Side-chain swaps in a minibinder against a phage gp6-like head-tail connector protein

The binder covers a patch formed by a tyrosine-bearing helix near the target's N-terminus, a loop further along the chain and the beginning of the helix that follows it. The target is a phage gp6-like head-tail connector protein from Mycoplasmatota, possibly a single domain of it, and the binder is a 92-residue miniprotein that meets it mainly through its strands. All structures and effects here come from comparing computed models, and none is measured.

Target sequence: MENYSQQAYWLYSLKLNLAITDNERDAELIELIDIAHINIWTQFYELKLENDAIPSSHPWAFDNITKRATLHLAATYFMNPDINMQGSNVIDNRMIYRILGGRVKYA

Starting binder sequence: SEPINIFFPIPASKDSEKTIEKAIDKAEEVVDEKLEDYPEIKDSVFEYIKEKLEKLLDKLLSSGKSNGLVETDDVSVLLANNILFVDADVEV

Predicted complex (target, then binder):
Amino acid sequence: MENYSQQAYWLYSLKLNLAITDNERDAELIELIDIAHINIWTQFYELKLENDAIPSSHPWAFDNITKRATLHLAATYFMNPDINMQGSNVIDNRMIYRILGGRVKYA
Amino acid sequence: SEPINIFFPIPASKDSEKTIEKAIDKAEEVVDEKLEDYPEIKDSVFEYIKEKLEKLLDKLLSSGKSNGLVETDDVSVLLANNILFVDADVEV
Repeated sequence: MENYSQQAYWLYSLKLNLAITDNERDAELIELIDIAHINIWTQFYELKLENDAIPSSHPWAFDNITKRATLHLAATYFMNPDINMQGSNVIDNRMIYRILGGRVKYA
Repeated sequence: SEPINIFFPIPASKDSEKTIEKAIDKAEEVVDEKLEDYPEIKDSVFEYIKEKLEKLLDKLLSSGKSNGLVETDDVSVLLANNILFVDADVEV
């Protein structure tokens, strides 16, 4: 479900959360969602990409927990573009860890 | 336990009762497909999702708004751009 319907669902959810009512920045928001999704996958779950993508067959790829964490992180990137340029080590990740719960490994 | 994600879009119409009926019919179809390997729980999972959908969709569609998101821990319904998105996670 990495097709248009899934992308639209996550995009529209993010726009509703950010109170964005037009479509002018959809491409930017889609990019932030994709970046955040990869970061949830590789940095928080510490899972590998397959063929440079998140494997859609994995049960965590598109479920609600991953969605909520991804959209929270994407919203953070959108509202704090300096953090996006400085990398993830300046982001307060406490809410992400709370959302992900037992899925995350201890460091 | 392993999450199984039930996700689908359907067209939303001004007829809320018909839209809810179509969403529940589609949910049954998707549950039957996704839980093919879990026939022992398929009916109970569908009844749980149906109950949640009826409540969430009634709340969302009765608001009269053209967009909105209503969700619980495991079921979300989003209305946007005349599309209703249903998203439910089931632990097996």

At the outset, binder Phe7, Leu78, Ala80 and Phe85 cover the target's Tyr9 and Tyr12, while binder Asp87 and Asn81 hydrogen-bond to these tyrosines, respectively. Binder Glu2, Pro3 and Asp89 lie along the target's loop. Every swap is in the binder, and each variant is built on and compared with the running best, initially the starting design.

Pro3Leu + Asn67Met is predicted to be very harmful. Pro3, in the binder's first strand, rests on target Pro59 and Trp60, while loop residue Asn67 only grazes target Leu16. Both replacements are flexible and hydrophobic, but the variant has no reliable placement on the target, so contacts cannot show which swap matters.

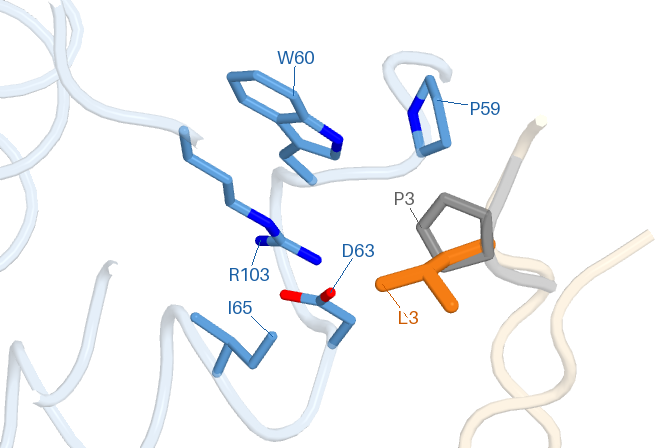
Pro3Leu overlaid on the earlier pose near target Pro59, Trp60 and Asp63, with the old side chain gray, the new one orange and target residues blue. The close-ups each come from a single predicted structure, whose polar contacts are dashed; the discussion ignores those that don't recur across predictions.

Asn5Asp + Asn81Ser underperforms badly in silico, and no dependable complex emerges. The first swap puts a negative charge near target Asp63. The second shortens a loop residue that both contacts and hydrogen-bonds to target Tyr12. Repulsion or lost reach could be responsible.

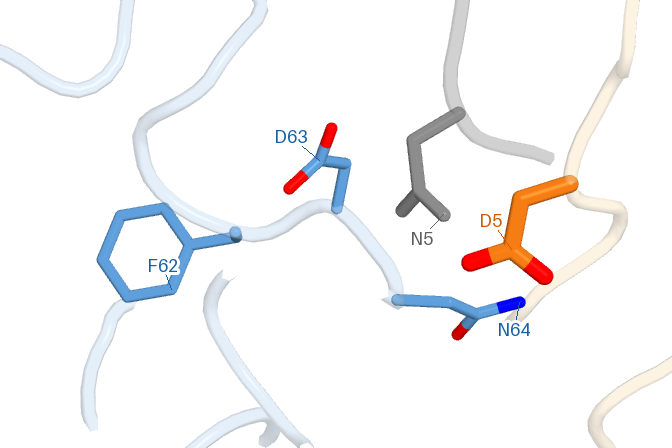
Asn5Asp beside target Phe62, Asp63 and Asn64.

Leu69Met + Asp89Arg is predicted to bind far more weakly. Binder Leu69 merely brushes target Leu16, whereas Asp89, in the fourth strand, hydrogen-bonds to target Asn64 and its backbone. Arginine might seem a better neighbor for target Asp63, but its side chain cannot accept hydrogen bonds as aspartate does. The binding mode becomes uncertain.

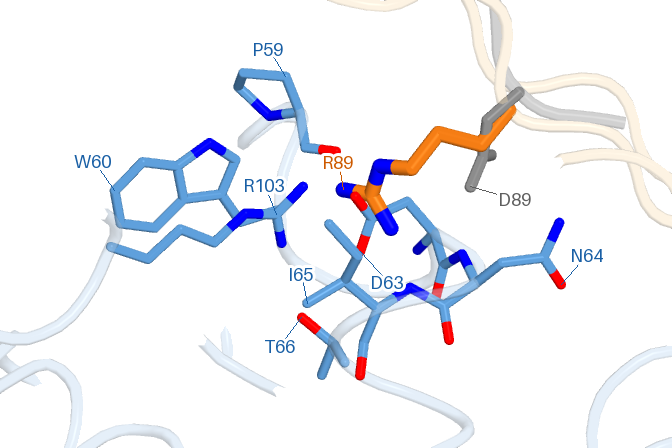
Asp89Arg overlaid on the earlier pose near target Asp63, Asn64 and Arg103.

With Glu2Ile + Phe7His, the design falls far behind in silico and finds no settled position. Binder Glu2 leans on target Pro59, and Phe7 lies against target Ser5, Gln6 and Tyr9. The smaller, more polar histidine may cover that helix face less well, though its effect is not isolated.

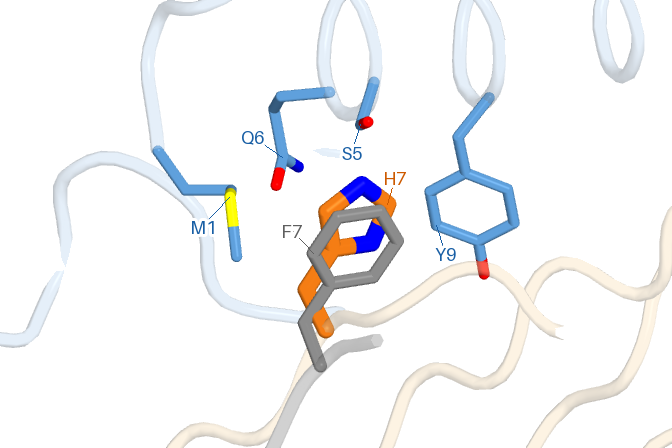
Phe7His overlaid on the earlier pose near target Ser5, Gln6 and Tyr9.

Pro3Ala + Leu69Thr is also predicted to be strongly harmful, leaving the complex poorly defined. Alanine offers target Pro59 and Trp60 less surface than proline, and threonine shortens the second-strand side chain facing target Leu16. The combined loss of nonpolar surface is a possible cause.

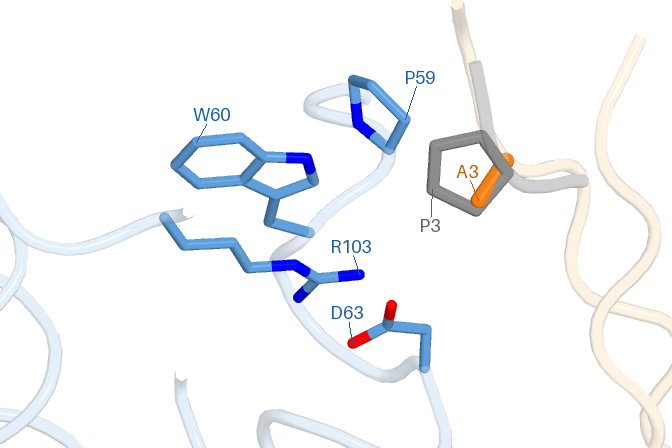
Pro3Ala overlaid on the earlier pose near target Pro59 and Trp60.

Predicted binding is much weaker for Gly68Ile + Asp87Asn, which has no trustworthy pose. Isoleucine adds bulk to the second strand where glycine just reaches target Leu16. Asparagine keeps the shape of binder Asp87, but being neutral it may accept a hydrogen bond from target Tyr9 less strongly.

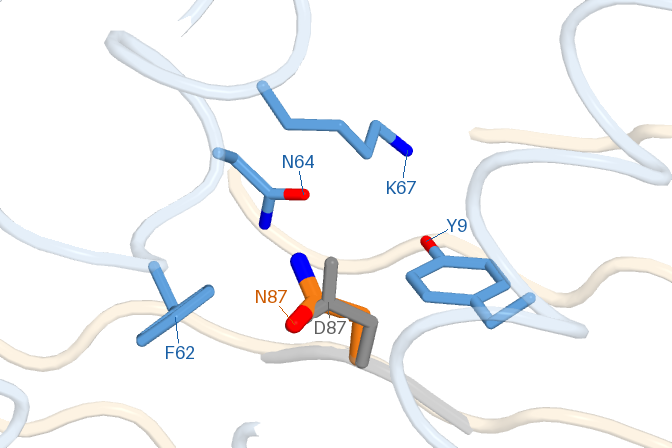
Asp87Asn overlaid on the earlier pose near target Tyr9, Asn64 and Lys67.

Pro9Ala + Leu69Met underperforms by a wide margin in silico. The swaps trim the binder's contact with target Ser5 and put a more flexible chain near target Leu16. These modest contacts do not explain why the model can no longer place the binder.

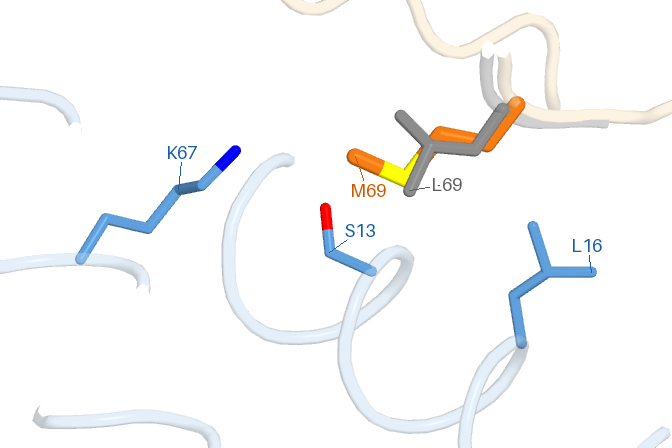
Leu69Met overlaid on the earlier pose near target Ser13, Leu16 and Lys67.

Glu71Val + Asp89Glu is predicted to do substantial harm, and its docking is unresolved. Valine removes a negative charge lying loosely beside target Lys67. Glutamate keeps the charge at binder position 89, but its extra carbon may misalign the hydrogen bonds to target Asn64.

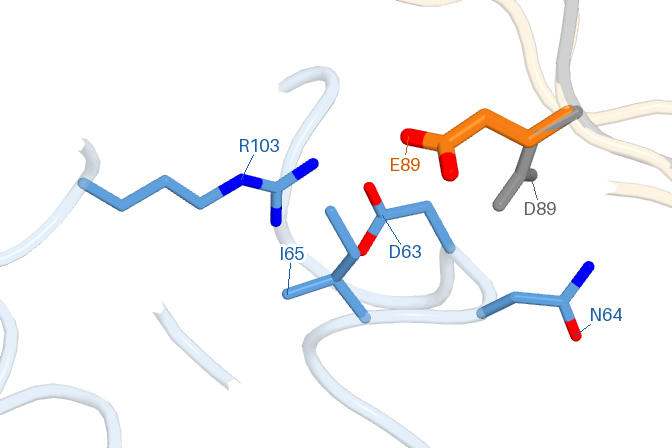
Asp89Glu overlaid on the earlier pose near target Asp63 and Asn64.

Pro3Gly + Phe85Glu is predicted to bind much more weakly, with no credible arrangement on the target. Binder Phe85 spans target Ala8, Tyr9 and Tyr12, a largely nonpolar surface where a carboxylate would probably be costly to bury. Glycine also removes the ring that meets target Pro59 and Trp60.

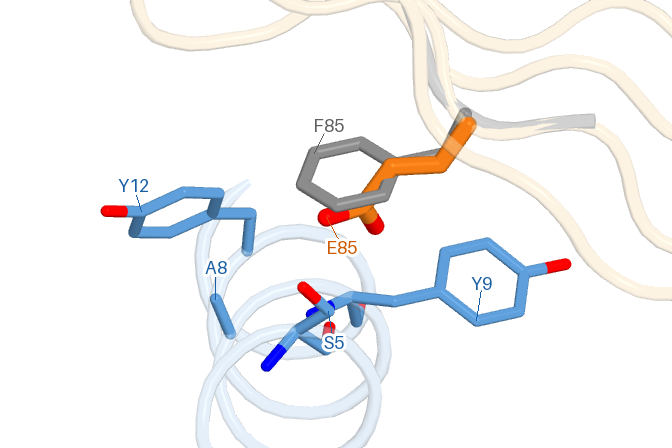
Phe85Glu overlaid on the earlier pose near target Ala8, Tyr9 and Tyr12.

Asp73Gln + Ala88Gln heavily underperforms in silico and loses its defined pose. Binder Asp73, in a loop, hardly reaches target Arg68, and Ala88 has no consistent partner on the target. Lost charge attraction or a disturbed fourth strand is conceivable, but the contacts give no clear explanation.

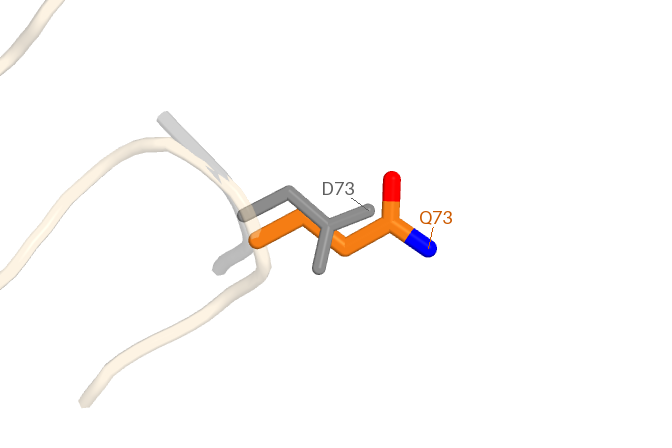
Asp73Gln overlaid on the earlier pose, with no target residue near enough to draw.

For Ser76Val + Asp89Asn, the predicted harm is large and the binder's position is again uncertain. Valine removes a third-strand hydroxyl lying near target Tyr9, Asn64 and Lys67. Asparagine removes the like charge beside target Asp63, but may be a poorer partner for target Asn64.

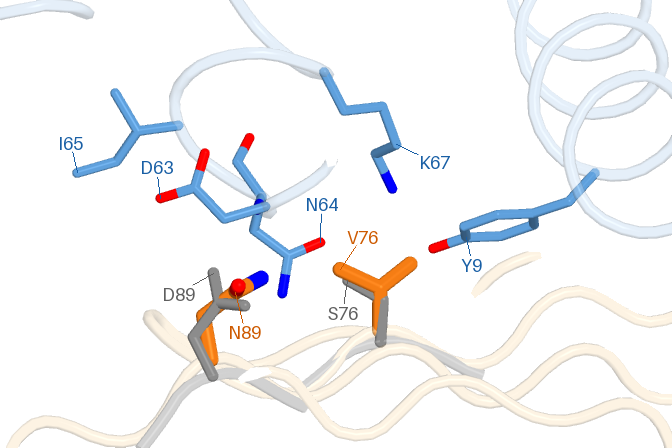
Ser76Val and Asp89Asn overlaid on the earlier pose near target Tyr9, Asp63, Asn64 and Lys67.

Phe7Tyr + Asp87Phe is predicted to weaken binding severely, and yields no convincing complex. Both binder positions adjoin target Tyr9. Phenylalanine cannot make the hydrogen bond that Asp87 makes, and enlarging both side chains may crowd the target's ring.

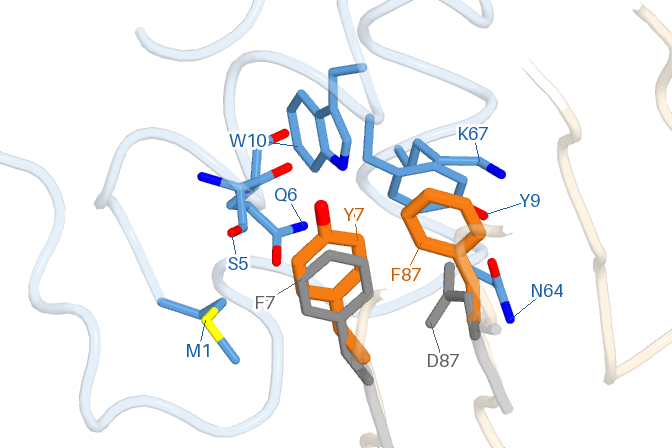
Phe7Tyr and Asp87Phe overlaid on the earlier pose near target Ser5, Gln6 and Tyr9.

Glu71Gln + Asp87Arg greatly underperforms in silico, with no firm binding mode. The binder loses negative charges and gains a positive one near target Lys67, and gives up its carboxylate partner for target Tyr9. Every replacement of Asp87 so far suggests that this carboxylate matters, although none comes alone.

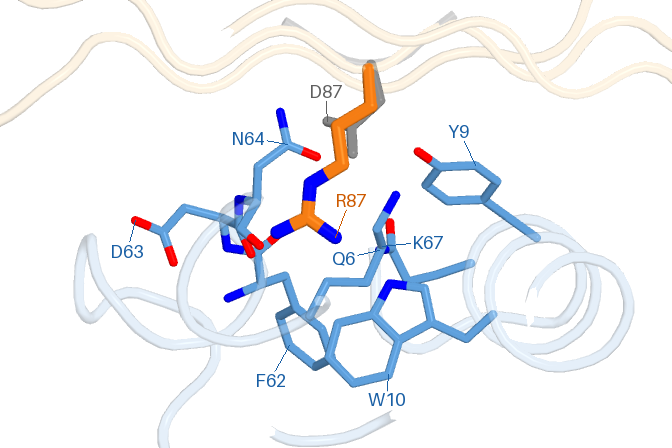
Asp87Arg overlaid on the earlier pose near target Tyr9, Asn64 and Lys67.

Asp74Val + Asp89Asn is predicted to bind more weakly, though here the complex remains interpretable. Binder Val74 loses the aspartate's faint touch on target Asn64. Asn89 still rests against target Asp63 and Asn64 but no longer hydrogen-bonds to the latter. Binder Ser76 gains a hydrogen bond to that asparagine, while Glu2 leaves target Pro59. Relieving the charge repulsion apparently does not repay these losses. The starting design remains the running best.

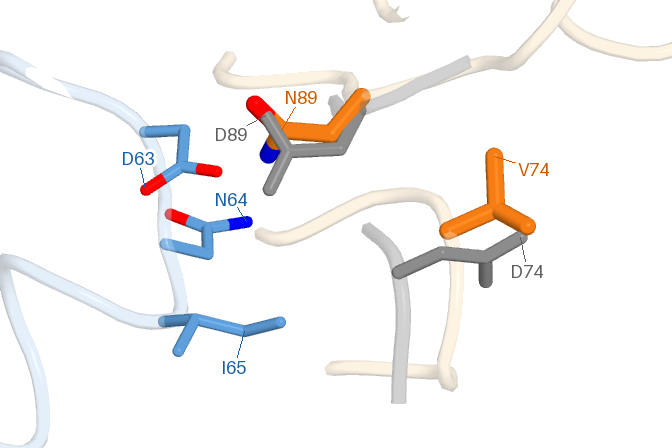
Asp74Val and Asp89Asn beside target Asp63, Asn64 and Ile65.

Pro3Leu + Pro9Glu outperforms the starting design in silico and becomes the running best. Binder Leu3 meets target Asp63 in place of Pro59 and Trp60, and Glu9 hydrogen-bonds to target Ser5, which proline could only touch. Binder Glu71 gains a salt bridge with target Lys67, and Asp87 gains hydrogen bonds to target Asn64. Binder Glu2 slips off target Pro59, and Asp89 loses a hydrogen bond to Asn64 while keeping the one to its backbone. The new polar contacts plausibly explain the gain, but neither swap can be credited alone. Leu3 also appears in the poor variant with Asn67Met, so its companion evidently matters.

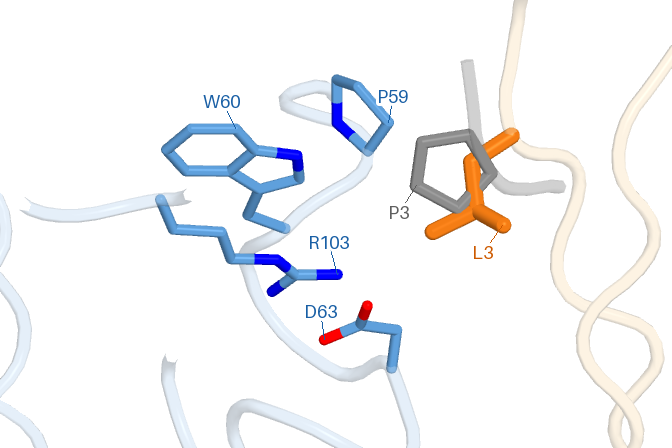
Pro3Leu beside target Pro59, Trp60 and Asp63.

Added to this design, Leu69Glu + Asp89Asn is predicted to be very harmful, and the pose becomes unreliable. Glutamate introduces a charge where leucine skims target Leu16, and asparagine alters the residue bonded to the backbone of target Asn64. The result fits the earlier variants carrying Asp89Asn, without separating the two swaps.

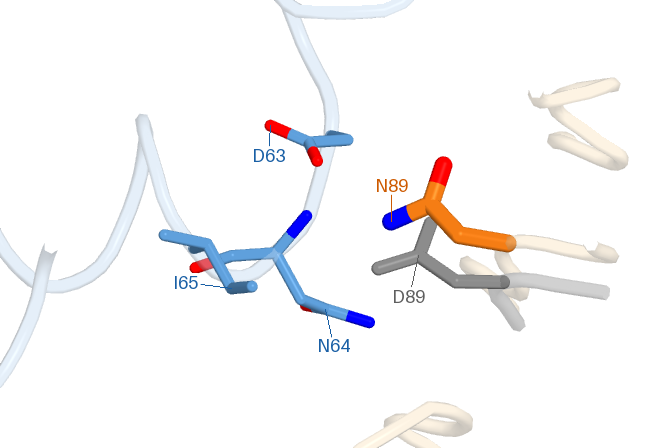
Asp89Asn overlaid on the earlier pose near target Asp63, Asn64 and Ile65.

Asn5Phe + Phe7His falls well short of the running best in silico and cannot be placed with confidence. A large nonpolar ring arrives near target Phe62 and Asp63, while the ring against target Tyr9 becomes polar. Both variants with His7 fare poorly, consistent with a preference for phenylalanine there.

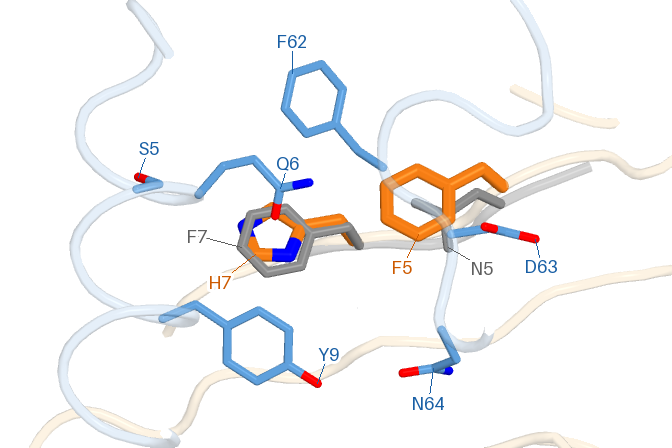
Asn5Phe and Phe7His overlaid on the earlier pose near target Gln6, Tyr9, Phe62 and Asp63.

Val45Ile + Leu69Glu is predicted to bind more tightly and becomes the running best. Position 45, in the binder's second helix, has no lasting target contact with either side chain. Glu69 trades leucine's marginal contact for a hydrogen bond to target Ser13 and a salt bridge with target Lys67, which binder Glu71 gives up. Binder Leu3 now reaches target Pro59, and Asp89 regains its lost hydrogen bond to target Asn64 as Asp87 releases that residue. Glu69 is the likelier contributor, though an indirect effect of Ile45 cannot be excluded. Its earlier poor showing may therefore reflect the accompanying Asp89Asn.

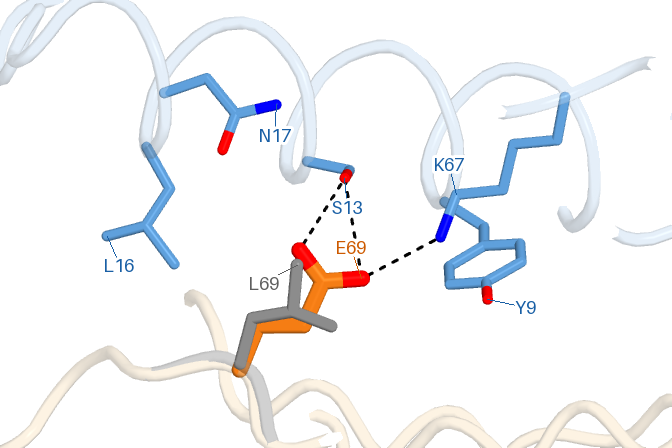
Leu69Glu beside target Ser13, Leu16 and Lys67.

The best design overall carries Pro3Leu + Pro9Glu + Val45Ile + Leu69Glu. It far outperforms the start in silico, and its interface is modelled with confidence. In it, binder Glu71 forms a salt bridge with target Arg68, and the loop from Thr72 to Asp74 makes backbone hydrogen bonds with target Arg68 and Asn64.

Final binder sequence: SELINIFFEIPASKDSEKTIEKAIDKAEEVVDEKLEDYPEIKDSIFEYIKEKLEKLLDKLLSSGKSNGEVETDDVSVLLANNILFVDADVEV

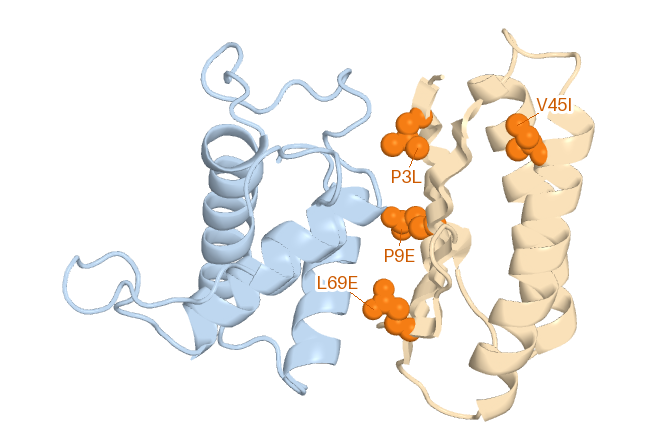
The whole final complex, with the target pale blue, the binder pale orange and side chains that differ from the start as orange spheres.

For this target, the predictions favor a nonpolar cover over its Tyr9 and Tyr12, supplied by binder Phe7, Leu78, Ala80 and Phe85, with Asp87 and Asn81 bonding to the tyrosines. Around that center they favor carboxylates: binder Glu9 for target Ser5, Glu69 for target Ser13 and Lys67, Glu71 for target Arg68, and Asp89 for target Asn64 despite the neighboring Asp63. Leucine at binder position 3 can sit against the target's Pro59 in this setting. They disfavor polar replacements for binder Phe7 or Phe85, shortening Asn81, removing the acid at 71, 73 or 74, and replacing Asp87 or Asp89, even conservatively. Because all swaps come in pairs, these preferences are best supported in the combinations tested.